The target was the archaeal protein nickel-responsive regulator 1, possibly a single domain of it.

Target sequence: MEIISLSVDEETLDKIEKIQAEASFKGRSELIRKAVENLHRETQKNQKLEGKLNAVIVTRHPHQREQKIAEIAHRFDDVLTTQLHSKLDGDNCLEVFHTNGPAERVIELYNELEGSKNTESVNILPQNH

Starting minibinder: SEERLRELEDQAAADVKAIAERGPFSEKELEKEVMERAKEVMKQVPEEDQLDVVALHMFQFLPIIEARNQ

All structures and outcomes here were computed, and none was tested by experiment.

The first step combined K39W, M42F and M58V, and predicted binding was much weaker than for the starting design. In binder helix 2, Lys39 had hydrogen bonded to the target's Ser86 and Lys87 backbone while lying against Leu88 and Leu94. Tryptophan kept only Leu88, and binder Lys43 lost its salt bridge to target Asp89. Phe42 and Val58 in the binder retained their predecessors' partners. The lost polar contacts may have mattered, but no single change could be blamed.

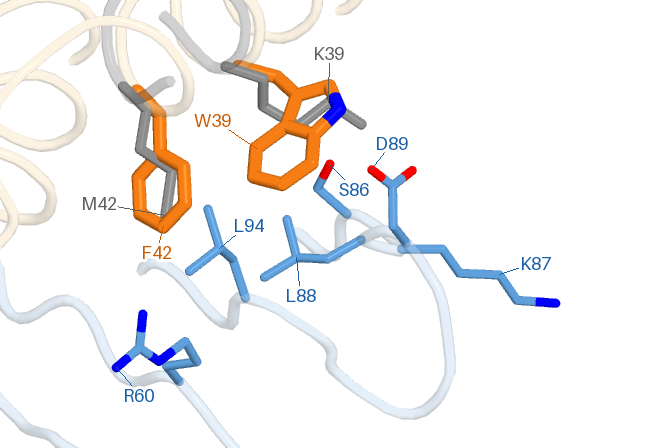
K39W and M42F near target Ser86, Leu88 and Leu94, with old side chains gray, new ones orange and target residues blue. Dashes in these pictures mark polar contacts in a single prediction; only those that persist from model to model count as bonds in the text.

L51V, in helix 3, had a strongly negative predicted effect. Leucine had reached across the target's Val58, Arg60, Ser121, Val122 and Asn123. Valine lost Arg60 and Val122, and binder Gln50 no longer hydrogen bonded to that arginine. The shorter side chain probably left this patch underfilled.

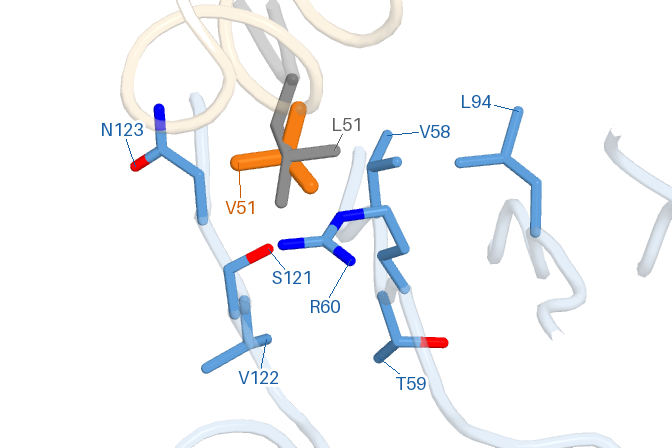
L51V beside target Val58, Arg60 and Val122.

With F59M, the design was expected to be a stronger binder, and it became the current lead. This helix 3 phenylalanine had rested against the target's Ala55, Val56, Leu125, Pro126 and Gln127, of which methionine kept Val56, Leu125 and Gln127. No new contact explained the gain, though a flexible chain may have fitted more easily than a rigid ring.

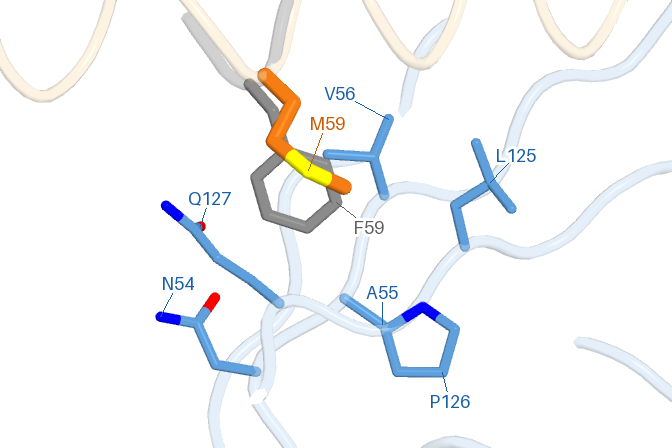
F59M with target Val56, Leu125 and Gln127.

Together, E31L, M35D and M59V made predicted binding far weaker. Binder Leu31 still met target Leu84, and Val59 kept methionine's partners. Binder Asp35 stayed against target Leu84 and hydrogen bonded to Ser86, which methionine had simply touched, while binder Lys39 lost target Leu94. Placing a charge beside leucine or shortening residue 59 could have been costly, but the step did not separate these effects.

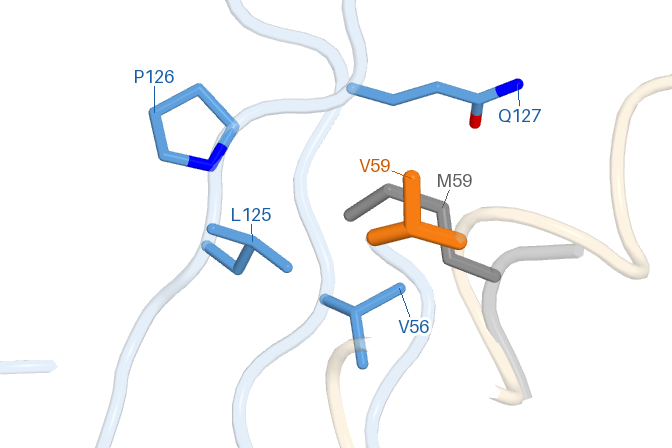
M59V facing target Val56, Leu125 and Gln127.

The variant with L51S, D52A and A55K was expected to be a much weaker binder. It could not be placed reliably on the target, so its contacts were unknown. Previously, binder Leu51 had covered the patch around target Val58, binder Asp52 had hydrogen bonded to target Asn123, and binder Ala55 had sat against target Val56 and Leu125. Serine and lysine plausibly suited this largely nonpolar surface poorly.

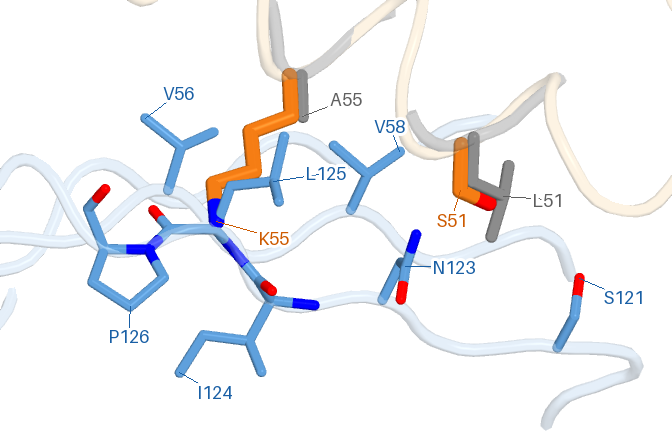
L51S and A55K laid onto the earlier design's pose, near target Val56, Val58 and Leu125.

A55W alone also gave far weaker predicted binding, and the binder's position was again uncertain. Alanine's methyl group had fitted against the target's Val56 and Leu125, where there was probably too little room for tryptophan.

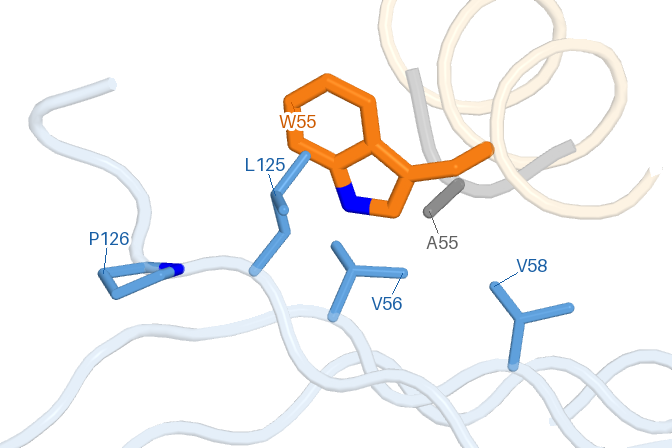
A55W with target Val56 and Leu125.

For L51K, the predicted effect was large and negative. Of leucine's target partners, lysine kept only Asn123, now with a backbone hydrogen bond, and the salt bridge from binder Glu47 to target Arg60 disappeared. Lost hydrophobic packing was a likely cause, as with valine, perhaps worsened by a positive charge near the arginine.

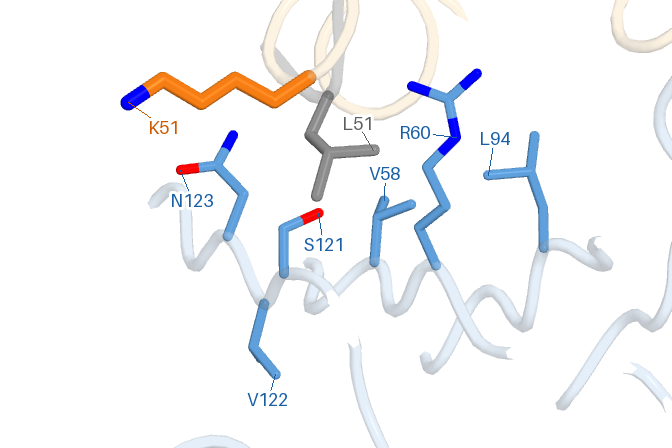
L51K near target Val58, Arg60 and Asn123.

F61P was expected to yield a much weaker binder. Phenylalanine had only grazed the target's His98, yet the variant had no dependable placement. Proline lacks the backbone hydrogen bond donor that a helix relies on, so it may have distorted helix 3, which carried much of the interface.

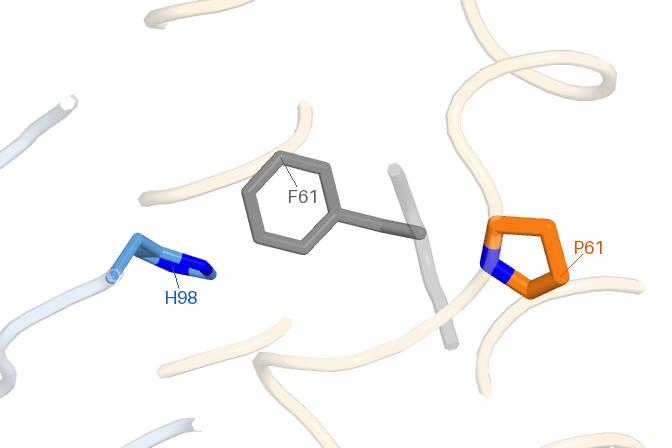
F61P laid onto the earlier design's pose, with target His98.

D52N left predicted binding about the same and was not kept. Asparagine hydrogen bonded to the target's Asn123 as aspartate had, suggesting that this contact did not need a charge.

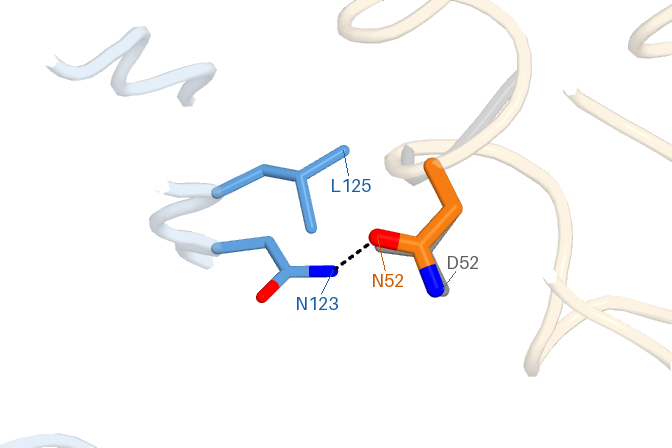
D52N near target Asn123 and Leu125, with the old binder laid onto the new pose.

P63E had a positive predicted effect and joined F59M in the current lead. Proline had made no stable contact with the target, and glutamate only brushed its Gln127, but binder Glu66 gained a hydrogen bond to that glutamine. Removing proline may have made the end of helix 3 more regular and positioned Glu66 better.

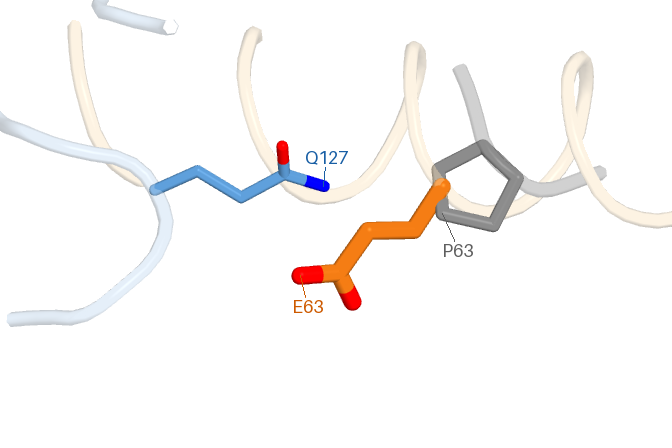
P63E beside target Gln127.

Predicted binding was much weaker with K39Y, L51F and M59L, and no trustworthy arrangement of the complex emerged. The changes removed the lysine that had bonded to target Ser86 and Lys87, put a ring where leucine had fitted against target Val58, and introduced branching opposite target Val56 and Leu125. Any of them could have contributed.

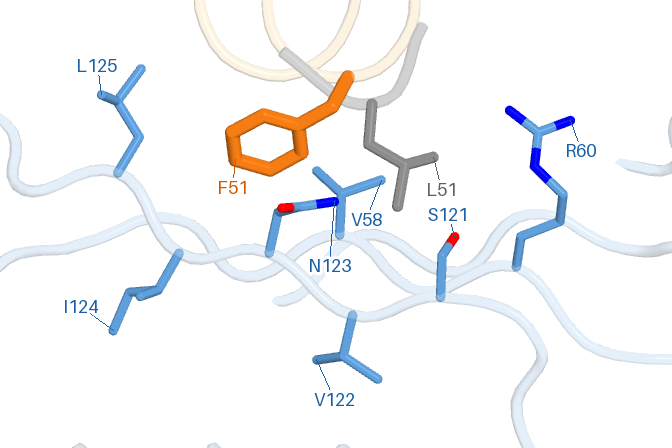
L51F with target Val58, Arg60 and Asn123.

D52N, tried again on the current lead, was once more predicted to be neutral and was set aside. Asparagine preserved the bond to target Asn123 and also touched Leu125. Elsewhere, binder Glu66 lost its bond to target Gln127, with no evident net cost.

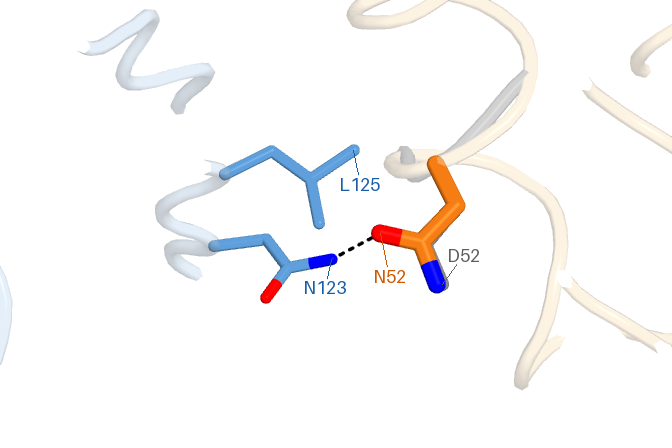
D52N with target Asn123 and Leu125, the old binder overlaid on the new pose.

Q50E made essentially no difference to predicted binding and was not retained. Glutamine's hydrogen bond to the target's Arg60 became a salt bridge, but binder Glu47 lost its own bridge to that arginine. The glutamates appeared to trade a partner.

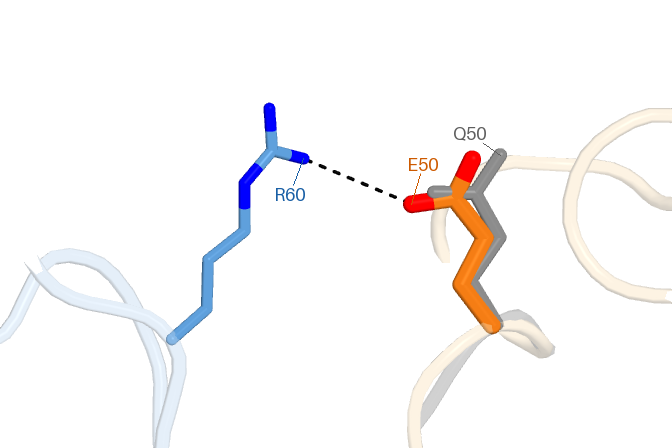
Q50E and target Arg60, with the old binder laid onto the new pose.

L5M, D52N and L62I together had a neutral predicted effect, so the current lead stood. In helix 1, residue 5 exchanged a faint contact with target His129 for an equally faint one with Leu125. Binder Asn52 still bonded to target Asn123, and binder Ile62 leaned on target His98 as leucine had, consistent with mild substitutions.

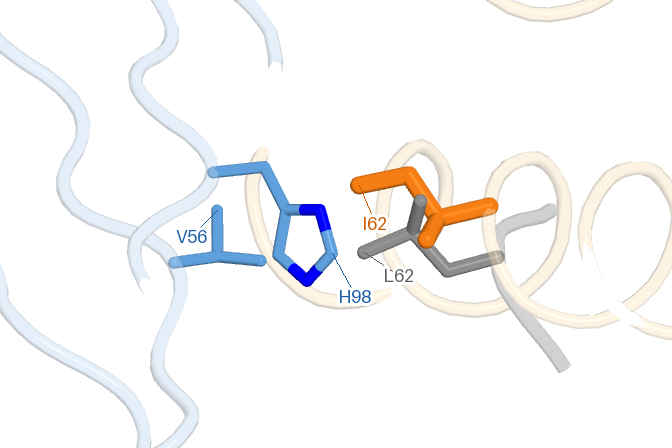
L62I near target Val56 and His98.

With L5M, L56A and L62I, predicted binding was stronger, and all three entered the current lead. Shortening binder Leu56 nearly removed its contact with target Leu125, against which binder Met5 now settled. Ile62 stayed beside target His98, while binder Leu51 gained target Thr59 and binder Glu66 gained a hydrogen bond to target Asn54. Comparison with the previous step suggested that L56A made room for a closer fit, although it was never tested alone.

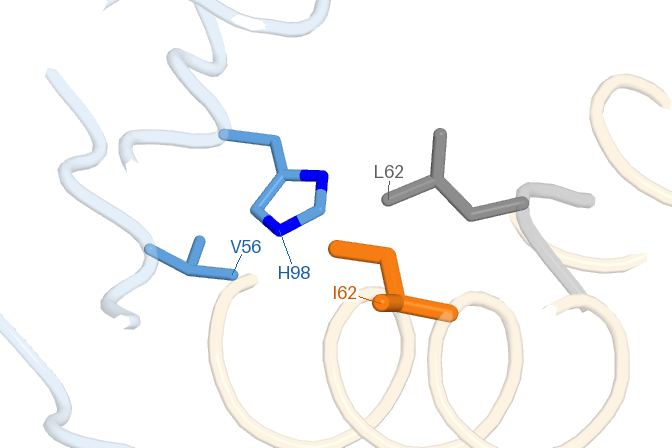
L62I shown with target Val56 and His98.

The K39M variant was expected to bind about as well as the current lead and was not adopted. Methionine kept the target's Leu88 but gave up Leu94 and the hydrogen bonds to Ser86 and Lys87. Those bonds therefore seemed dispensable, and their loss alone was unlikely to explain the first step.

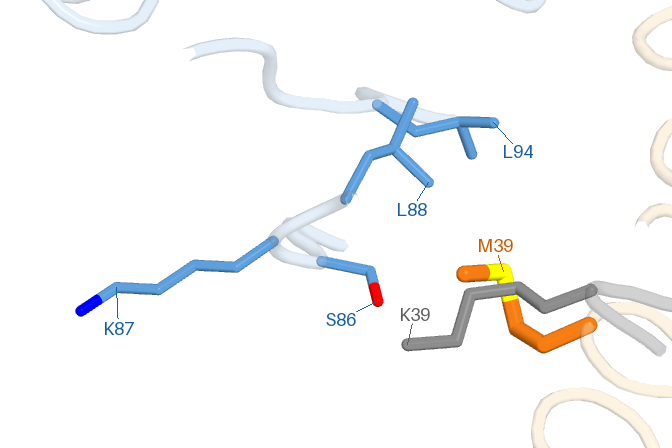
K39M beside target Ser86, Lys87, Leu88 and Leu94.

E66L weakened predicted binding. Glutamate had hydrogen bonded to the target's Asn54 and Gln127, whereas leucine, unable to bond with these amides, found no lasting partner. Binder Glu63 picked up a bond to target Gln127, apparently too little to compensate, and binder Met59 lost contact with target Leu125.

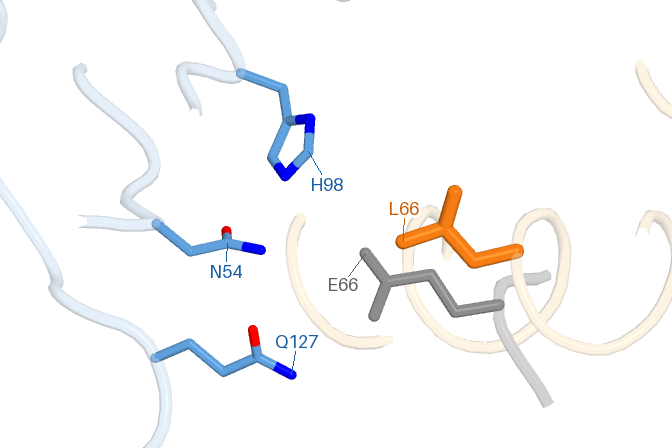
E66L near target Asn54, His98 and Gln127.

The best design carried L5M, L56A, F59M, L62I and P63E. It was expected to be a much stronger binder than the starting design, and its interface was predicted with confidence.

Final sequence: SEERMRELEDQAAADVKAIAERGPFSEKELEKEVMERAKEVMKQVPEEDQLDVVAAHMMQFIEIIEARNQ

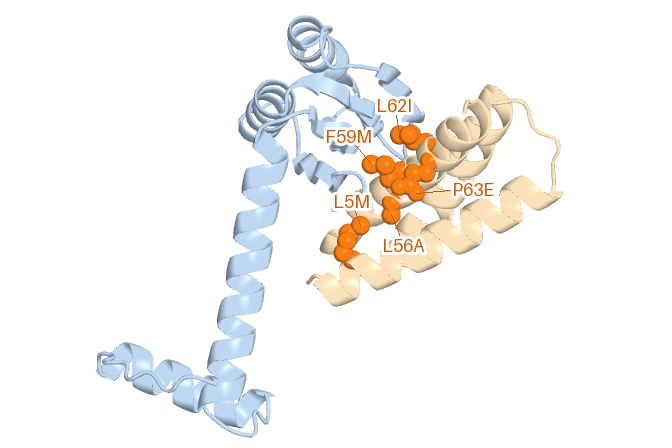
The final complex, with the target pale blue, the binder pale orange and the side chains changed from the start as orange spheres.

Overall, the predictions favored an unbroken helix 3 laying closely fitted nonpolar side chains across the target's strands. On the binder, that meant leucine at 51, a small alanine at 55 and methionine over phenylalanine at 59, with Val54, Met58 and leucine or isoleucine at 62 completing the face. Alanine at 56 was favored in company with Met5 and Ile62. From helix 2, Met35, Met42 and either lysine or methionine at 39 faced the target's leucine-rich patch around Leu88.

Around this core, the predictions favored binder Glu66 for bonding to target Asn54 and Gln127, and glutamate over proline at 63. They accepted aspartate or asparagine at 52 opposite target Asn123, and glutamine or glutamate at 50 opposite target Arg60. They disfavored a shorter or charged residue at 51, bulk at 55, proline at 61 and leucine in place of Glu66.